Antibody substitutions against chorismate mutase

A site made of a loop and its neighbouring helices poses a mixed chemical problem. Nonpolar side chains favor burial, while backbone amides and charged groups need new partners when they lose water. Here an antibody Fv faced such a site on a Streptosporangiales chorismate mutase. Nothing was measured experimentally: all structures and binding effects were computational predictions.

Target sequence: MSNHSASASPAPRDASTNEEIRRLRGRIDQMDDELAELLERRALVAARVQRLKPVGYFAGRDMRRERELVERMAERAPRLGPERLAAIMGEVISAGLAAAEEEAAHTA

Starting antibody: VH: EVQLVESGGGLVQPGGSLRLSCAASGFTLDKYAIHWVRQAPGKGLEWVASIKVGDGDTSYADSVKGRFTISADTSKNTAYLQMNSLRAEDTAVYYCARDGRKGSKDPEDLGHYWGQGTLVTVSS VL: DIQMTQSPSSLSASVGDRVTITCRASQSILSYLAWYQQKPGKAPKLLIYSASTLQSGVPSRFSGSRSGTDFTLTISSLQPEDFATYYCQQDYIRPATFGQGTKVEIK

Modelled complex:
């Protein structure tokens, strides 16, 4: 009885793996384009909000509002979770405030 | 002429209550934020509470949260600070203040105004 | 909470001197910083907001600047009416916090 074990020749993994990586990165690129558009629209709305805020008090960040926002976002994005989302949104909000500040200086 | 006039300060025992008033004239409260800031004798300034009168959004310093309540009555053009469960460390001159509105085209909206202050003393 | 550290705590200067007061934030506050002047027995008066914008009616000898988290109030030529205590205040993140103050005394 011939014990024919077909020795598994390794598949050409590098080519197939590289092709799948390129395809997945292409999908991420599309998502990043959509994210950039959302960030731009968000920054424009945030700038309008800043024009309405009083000078001197509460002109910057509202941490209670940010906490509530992050809790809602975590329900929709559980993989990131509330802590990572808080860090991400902190940077998004800070950047929007900085951009609004620059816009106000140019229109003065 | 824009003015803010505080009243209602006085001597009160620990655990007592007091209500401060901030009467506004020369403008209507409804589109502004009103703040209470206090200053203990010989000390610096400490923010206490704020209200955005138009939408009723309020905020409080941690040291007063749960004990103090800021409010406004637009029909009387007056803001209030209800102070409950007073402690010795609440002894201070209490100022009310109105911020300007950033980005407003109306020059009247850009000014910052403070009242003269009202003294609150919490002592046995 | 964001701590605001002022220096010096007090200073004495002569009329005509250039006076510099500094304020350092414990973290970034962008330009969300105001300067106040308070004379004895009086309410504080806003001098500068947004780090460098002079409030209406404030003399031009007052100016503000920012370098990172370090902020400076400058009085270019001190006048007798500038005897007061000066406070910085951040309004970037609640609670809004003040520096401990700098007392300026005229010799």
């Amino acid at each position: 009885m011939s014990n024919h074990s077909a020795s598994a020749s390794p598949a050409p993994r590098d080519a197939s793996t590289n092709e799948e990586i390129r395809r997945l990165r292409g999908r991420i690129d599309q998502m990043d384009d959509e994210l950039a558009e959302l960030l731009e629209r968000r920054a424009l709305v945030a700038a309008r909000v800043q024009r309405l805020k009083p000078v001197g008090y509460f002109a910057g960040r509202d941490m209670r509002r940010e906490r509530e926002l992050v809790e809602r976002m975590a329900e929709r994005a559980p993989r990131l979770g509330p802590e990572r989302l808080a860090a991400i949104m902190g940077e998004v909000i800070s950047a929007g405030l900085a951009a609004a500040e620059e816009e106000a200086a140019h229109t003065a | 002429e824009v003015q803010l006039v505080e009243s209602g300060g006085g001597l009160v025992q620990p655990g007592g209550s007091l209500r401060l008033s901030c009467a506004a004239s020369g403008f209507t409260l409804d589109k502004y934020a009103i703040h209470w800031v206090r200053q203990a004798p010989g000390k610096g300034l400490e923010w206490v509470a704020s209200i955005k009168v138009g939408d009723g959004d309020t905020s409080y310093a941690d040291s007063v949260k749960g004990r103090f309540t800021i409010s406004a009555d637009t029909s009387k053009n007056t803001a209030y600070l209800q102070m409950n469960s007073l402690r010795a460390e609440d002894t201070a001159v209490y100022y009310c203040a109105r911020d300007g509105r950033k980005g407003s085209k109306d020059p009247e909206d850009l000014g910052h105004y403070w009242g003269q202050g009202t003294l609150v003393t919490v002592s046995s | 909470d964001i701590q605001m550290t002022q220096s010096p705590s007090s200073l004495s200067a002569s009329v005509g001197d250039r006076v510099t007061i500094t304020c350092r934030a414990s973290q970034s506050i962008l330009s969300y910083l105001a300067w106040y002047q308070q004379k004895p027995g009086k309410a504080p008066k806003l001098l500068i907001y947004s780090a460098s914008t002079l409030q209406s009616g404030v003399p031009s000898r007052f100016s503000g600047s920012r370098s990172g988290t370090d902020f400076t109030l400058t009085i270019s030529s001190l006048q007798p009416e500038d005897f007061a205590t000066y406070y910085c205040q951040q309004d970037y993140i609640r609670p809004a916090t003040f520096g401990q103050g700098t007392k300026v005394e005229i010799k």

Residues are numbered sequentially along each chain, not by an antibody convention.

1. The first mutant combined heavy-chain S59V/K102E with light-chain Y92W. The serine had grazed target F58, while the lysine and tyrosine had made backbone hydrogen bonds to target K53 and R61, respectively. Predicted binding was far weaker than for the starting design. No reliable complex emerged, so the cause remained unclear.

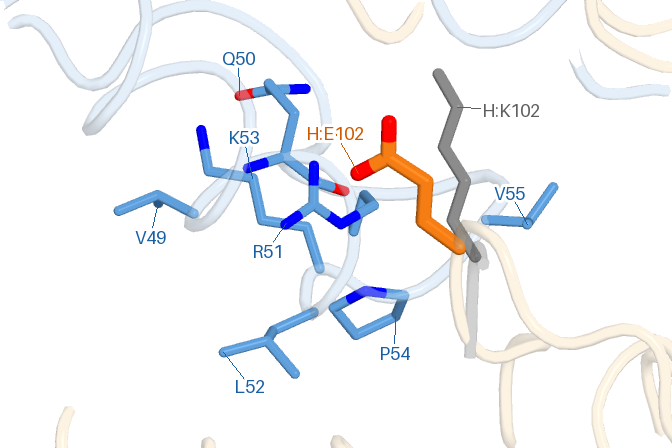
Heavy-chain K102E is overlaid on the earlier pose near target K53 and V55, with the old side chain gray, the new one orange and target residues blue. In every panel, a dashed line is a polar contact in that particular model; only those that persist from model to model count as bonds in the text.

2. Heavy-chain K102S came with light-chain L30I/Y32F. The leucine had touched target L97 and A98, and the tyrosine had hydrogen-bonded to target Q50. Predicted association was on par with the starting design, which was retained. The serine bonded to the target backbone at Q50 and K53, and the phenylalanine packed against target Q50, L97 and E101, perhaps offsetting the lost hydroxyl.

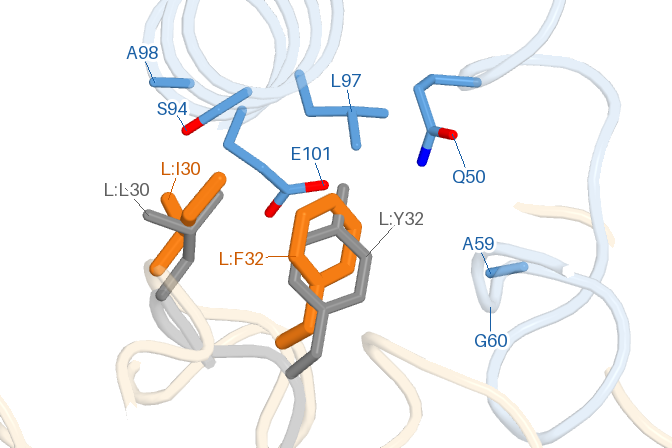
Light-chain L30I/Y32F is shown with target Q50, S94, L97, A98 and E101.

3. Heavy-chain D99Y was joined by light-chain Y32D/Y92I. The original aspartate had lain along target P54 to G56 and bonded to the backbone of Y57, while the tyrosines had reached target Q50 and R61. Binding was predicted to be greatly reduced. Without a dependable model, the three changes could not be disentangled.

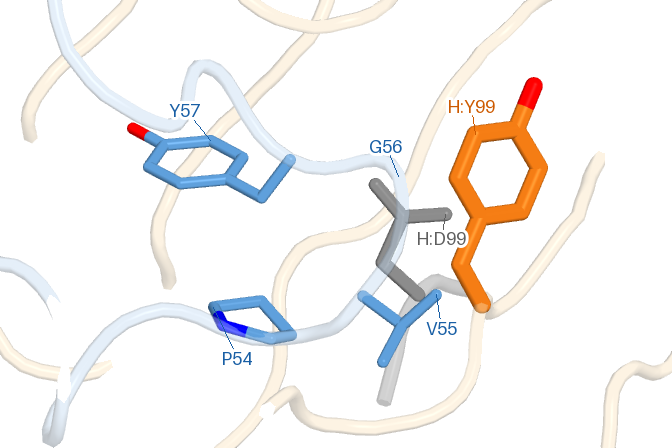
Heavy-chain D99Y is shown with target P54, V55, G56 and Y57.

4. Heavy-chain H112L replaced a histidine that only brushed target V55. Modelled binding was far stronger, and this became the best design so far. The pose shifted, and the leucine packed against target Y57 and F58. An aliphatic side chain probably suited these rings better than a polar imidazole.

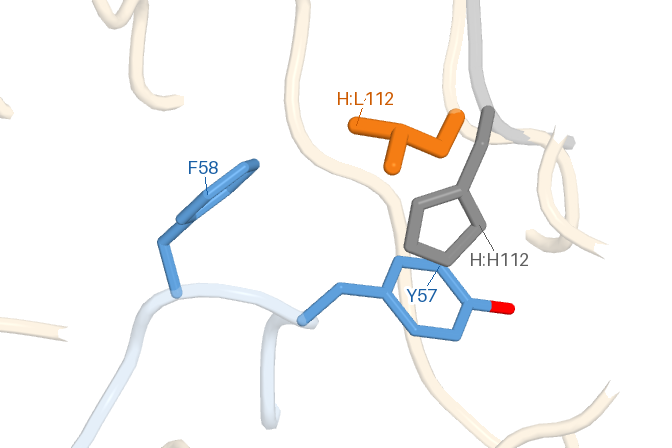
Heavy-chain H112L is shown with target Y57 and F58, the old binder overlaid on the new pose.

5. Heavy-chain L112F altered that contact, alongside light-chain L30H/Y92H. The light-chain leucine had touched target L97 and A98, and the tyrosine had bonded to target R61 and S94. Association was predicted to be strongly disfavored relative to the best design so far. No trustworthy placement was found to explain why.

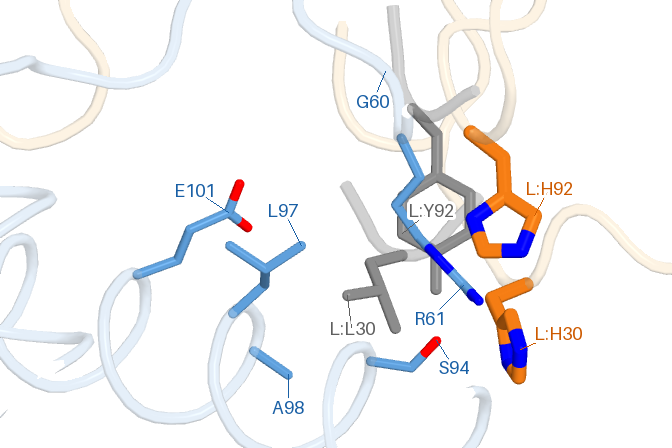
Light-chain L30H/Y92H is shown with target R61, S94, L97 and A98.

6. This mutant carried heavy-chain D99Y/K102I and light-chain L30Y. The aspartate had bonded to the backbone of target Y57 and F58, the lysine had lain against G56 and Y57, and the leucine against L97 and A98. Predicted binding was greatly reduced. The pose moved and the aspartate's hydrogen bonds disappeared, a plausible cost that a new bond from light-chain Y30 to target S94 did not repay.

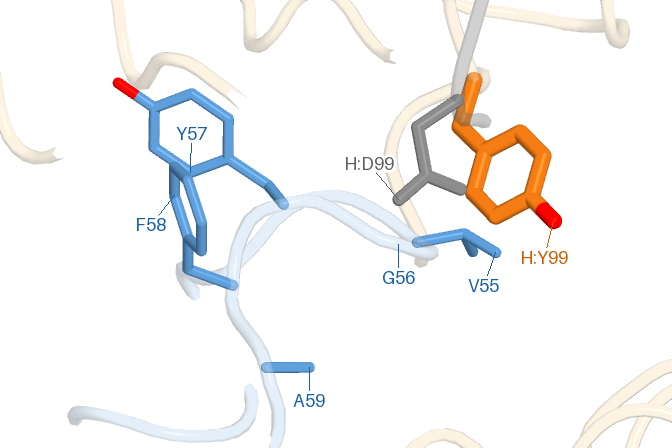
Heavy-chain D99Y is shown with target G56, Y57 and F58.

7. Heavy-chain K102V alone changed the lysine that packed against target G56 and Y57 and shared a backbone hydrogen bond with V55. Computed binding was weaker than in the best design so far. Valine kept only the Y57 contact, perhaps because its short, branched side chain fitted the loop less well.

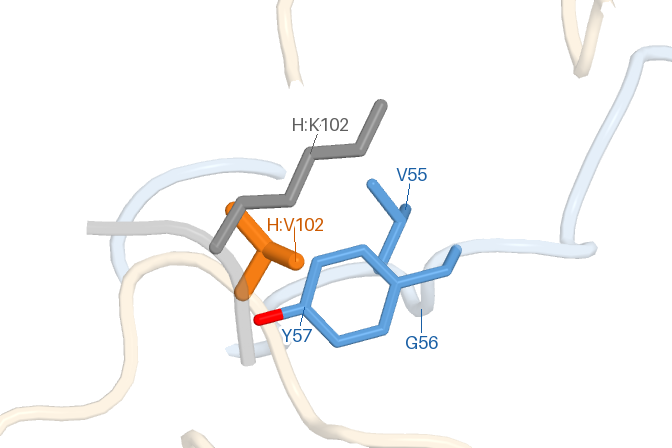
Heavy-chain K102V is shown with target V55, G56 and Y57.

8. Heavy-chain G100D accompanied light-chain S31T/Y49F. The glycine had skimmed target V55 to Y57, the serine's backbone had bonded to target E101, and the tyrosine had touched target Y57. Modelled association was strongly disfavored. The phenylalanine made no lasting contact, and heavy-chain R101 and K102 lost contacts with the loop. The added aspartate may have crowded that close approach.

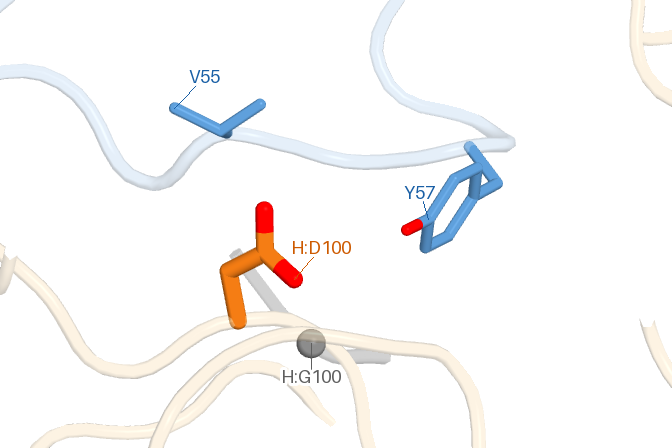
Heavy-chain G100D is shown with target V55 and Y57.

9. Light-chain A96S added a hydroxyl to an alanine packed against target F58. Binding was expected to be greatly reduced. The serine scarcely reached the ring, suggesting that even a small polar group was costly in this nonpolar spot.

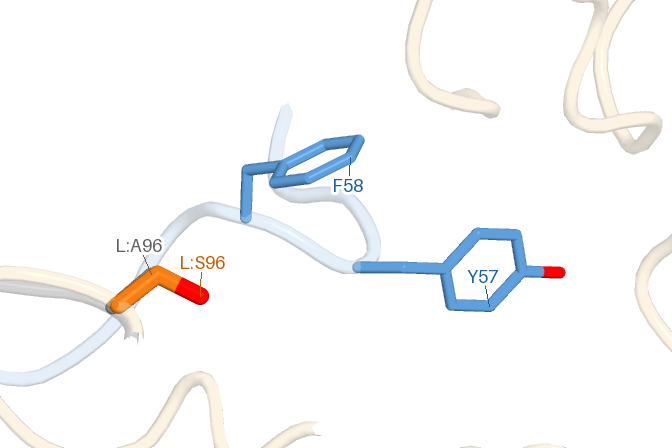
Light-chain A96S is shown with target Y57 and F58.

10. Heavy-chain K102Y again replaced the lysine beside target V55 to Y57. Predicted binding was weaker than in the best design so far. The tyrosine settled against target L52 to P54, while heavy-chain L112 lost its contact with target F58. Accommodating the ring may have disturbed more useful packing.

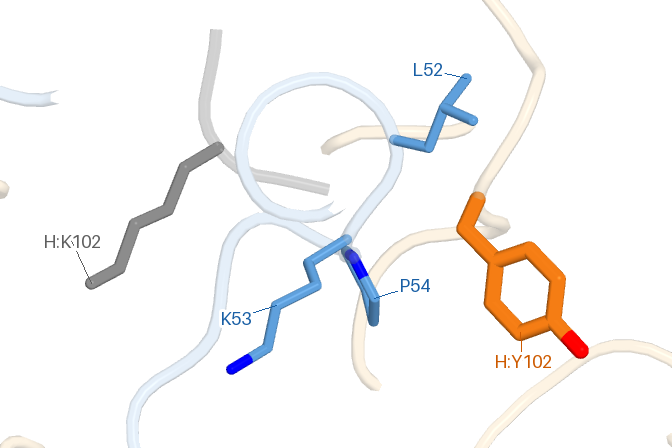
Heavy-chain K102Y is shown with target L52, K53 and P54, the old binder overlaid on the new pose.

11. Heavy-chain L112F was combined with light-chain Q89I/R94F. The leucine had packed against target Y57 and F58, the glutamine had bonded to the Y57 backbone, and the arginine had formed a salt bridge with target D62. Association was predicted to be strongly disfavored. No credible complex was obtained, although removing two polar partners could have contributed.

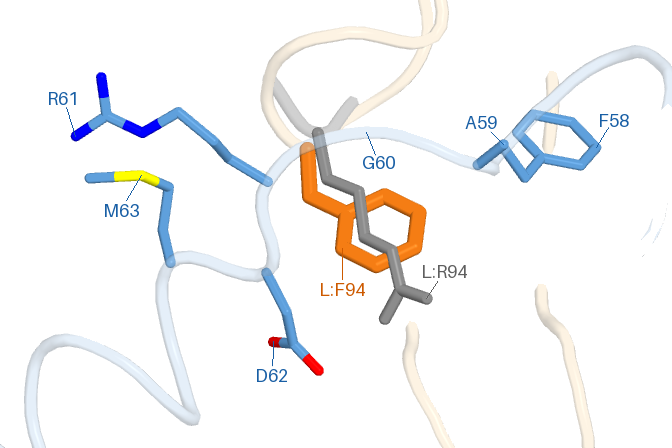
Light-chain R94F is shown with target G60, R61 and D62.

12. Heavy-chain R101P came with light-chain Y32L/Y49W. The arginine had touched target P54, light-chain Y32 had grazed target L97 and E101, and light-chain Y49 had rested on target Y57. Predicted binding was enhanced, making this the best design so far. The proline met target R51 and the leucine met E101, while the tryptophan spanned Y57, E101, A104, A105 and A108. Its broad indole plausibly helped by bridging loop and helix, but no mutant isolated it.

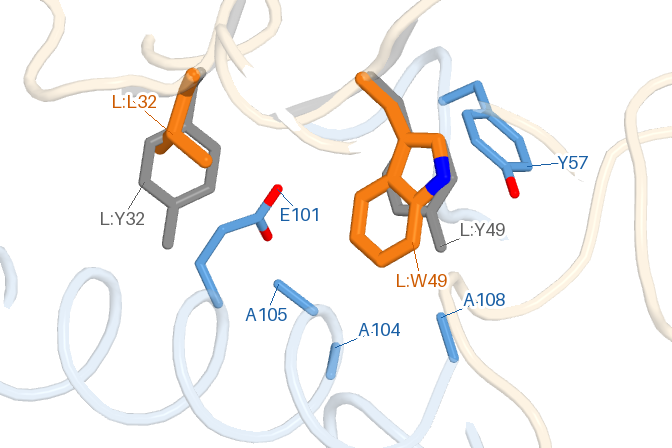
Light-chain Y32L/Y49W is shown with target Y57, E101, A104, A105 and A108, the old binder overlaid on the new pose.

13. Heavy-chain K102L/K105L was paired with light-chain W49Y, undoing the tryptophan bridge. The first lysine now had a salt bridge to target E101, and the second touched target T107. Modelled binding was far weaker. The pose shifted and all three replacements lay largely out of contact, so lost packing and lost charge pairing may both have mattered.

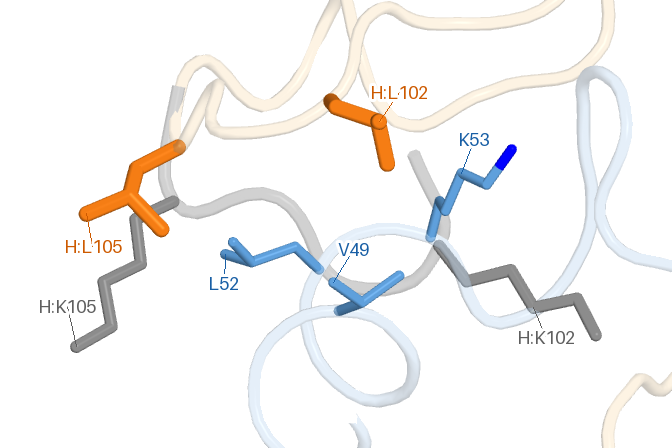
Heavy-chain K102L/K105L is shown with target V49, L52 and K53, the old binder overlaid on the new pose.

14. Heavy-chain G54I/L110K accompanied light-chain D91S. Neither heavy-chain residue had a persistent contact, and the aspartate had only brushed target G56, Y57, A59 and G60. Predicted association was favored, and this became the best design so far. The new residues hardly engaged the target, leaving the gain without a direct explanation. Elsewhere, heavy-chain A33 and P101 picked up target V55 and L52, respectively.

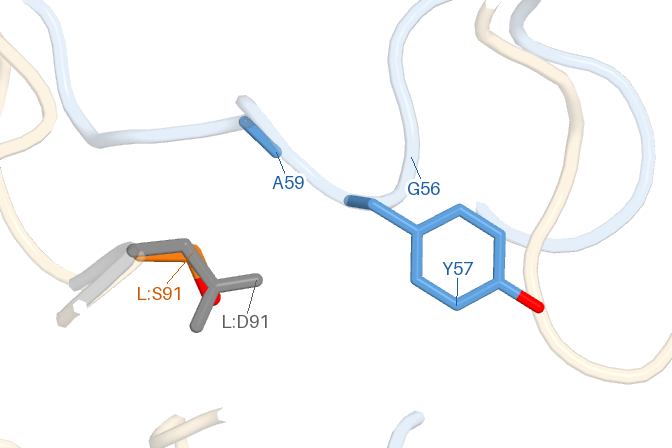
Light-chain D91S is shown with target G56, Y57 and A59.

15. Heavy-chain L112H and light-chain W49Y/Q55E changed three neighbours of target Y57. The leucine had also covered target F58 and the tryptophan the nearby helix, whereas the glutamine made only glancing contact. Binding was predicted to be greatly reduced. The replacements had almost no contact with the target, consistent with a need for nonpolar cover around its rings.

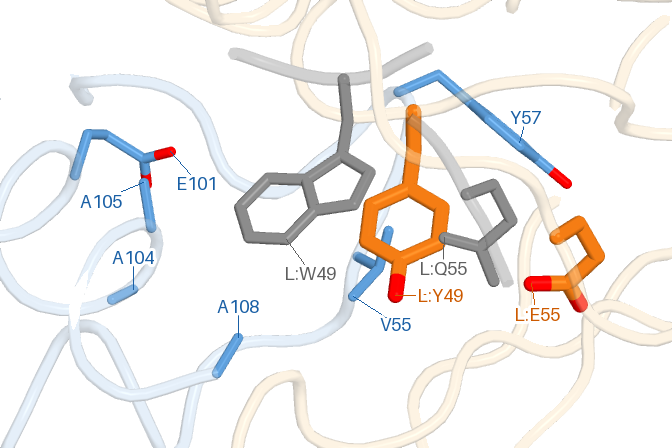
Light-chain W49Y/Q55E is shown with target V55, Y57, A104, A105 and A108.

16. Light-chain Y92F removed the hydroxyl from a tyrosine that hydrogen-bonded to target R61 and S94 and packed against R61 and L97. Computed binding was about as strong as in the best design so far, which was retained. Phenylalanine preserved the packing and the backbone bond to R61, suggesting that the hydroxyl was dispensable.

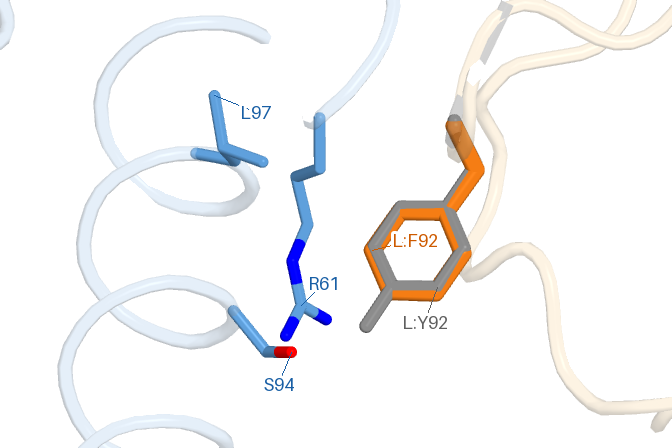
Light-chain Y92F is shown with target R61, S94 and L97.

17. Light-chain S50T/Y92R/R94K changed the serine bonded to target E101, the tyrosine against target R61 and L97, and the arginine paired with target D62. Predicted association was strongly disfavored. Threonine kept the serine's contacts, but the new arginine put positive charge beside target R61, and the lysine failed to pair with D62. Both electrostatic changes probably contributed.

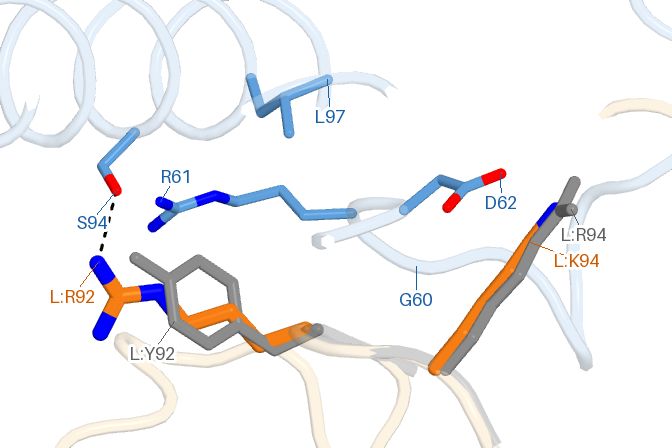
Light-chain Y92R/R94K is shown with target R61, D62, S94 and L97.

The best design overall was mutant 14, carrying heavy-chain G54I/R101P/L110K/H112L and light-chain Y32L/Y49W/D91S. Its interface was modelled with confidence, and it was predicted to bind far better than the starting antibody.

Final sequence: VH: EVQLVESGGGLVQPGGSLRLSCAASGFTLDKYAIHWVRQAPGKGLEWVASIKVIDGDTSYADSVKGRFTISADTSKNTAYLQMNSLRAEDTAVYYCARDGPKGSKDPEDKGLYWGQGTLVTVSS VL: DIQMTQSPSSLSASVGDRVTITCRASQSILSLLAWYQQKPGKAPKLLIWSASTLQSGVPSRFSGSRSGTDFTLTISSLQPEDFATYYCQQSYIRPATFGQGTKVEIK

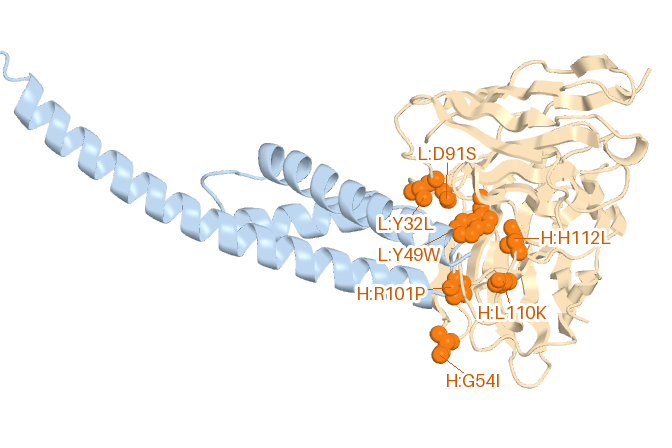
The final complex is shown with the target pale blue, the binder pale orange and the substituted side chains as orange spheres.

Overall, the predictions favored nonpolar cover for target Y57 and F58. Single substitutions supported leucine over histidine at heavy-chain 112 and alanine over serine at light-chain 96. Tryptophan at light-chain 49 extended this cover to the target helix, and an aromatic ring at light-chain 92, with or without a hydroxyl, suited target R61 and L97.

Around that core, the predictions favored polar partners: heavy-chain D99 and G100 and light-chain Q89 for the target's loop backbone, heavy-chain K102 for target E101, and light-chain R94 for target D62. Much of this evidence, like that for the tryptophan, came from combined substitutions. The changes to avoid were polar side chains against target F58, valine or tyrosine at heavy-chain 102 and, less certainly, bulk at heavy-chain 99 or 100 and positive charge at light-chain 92.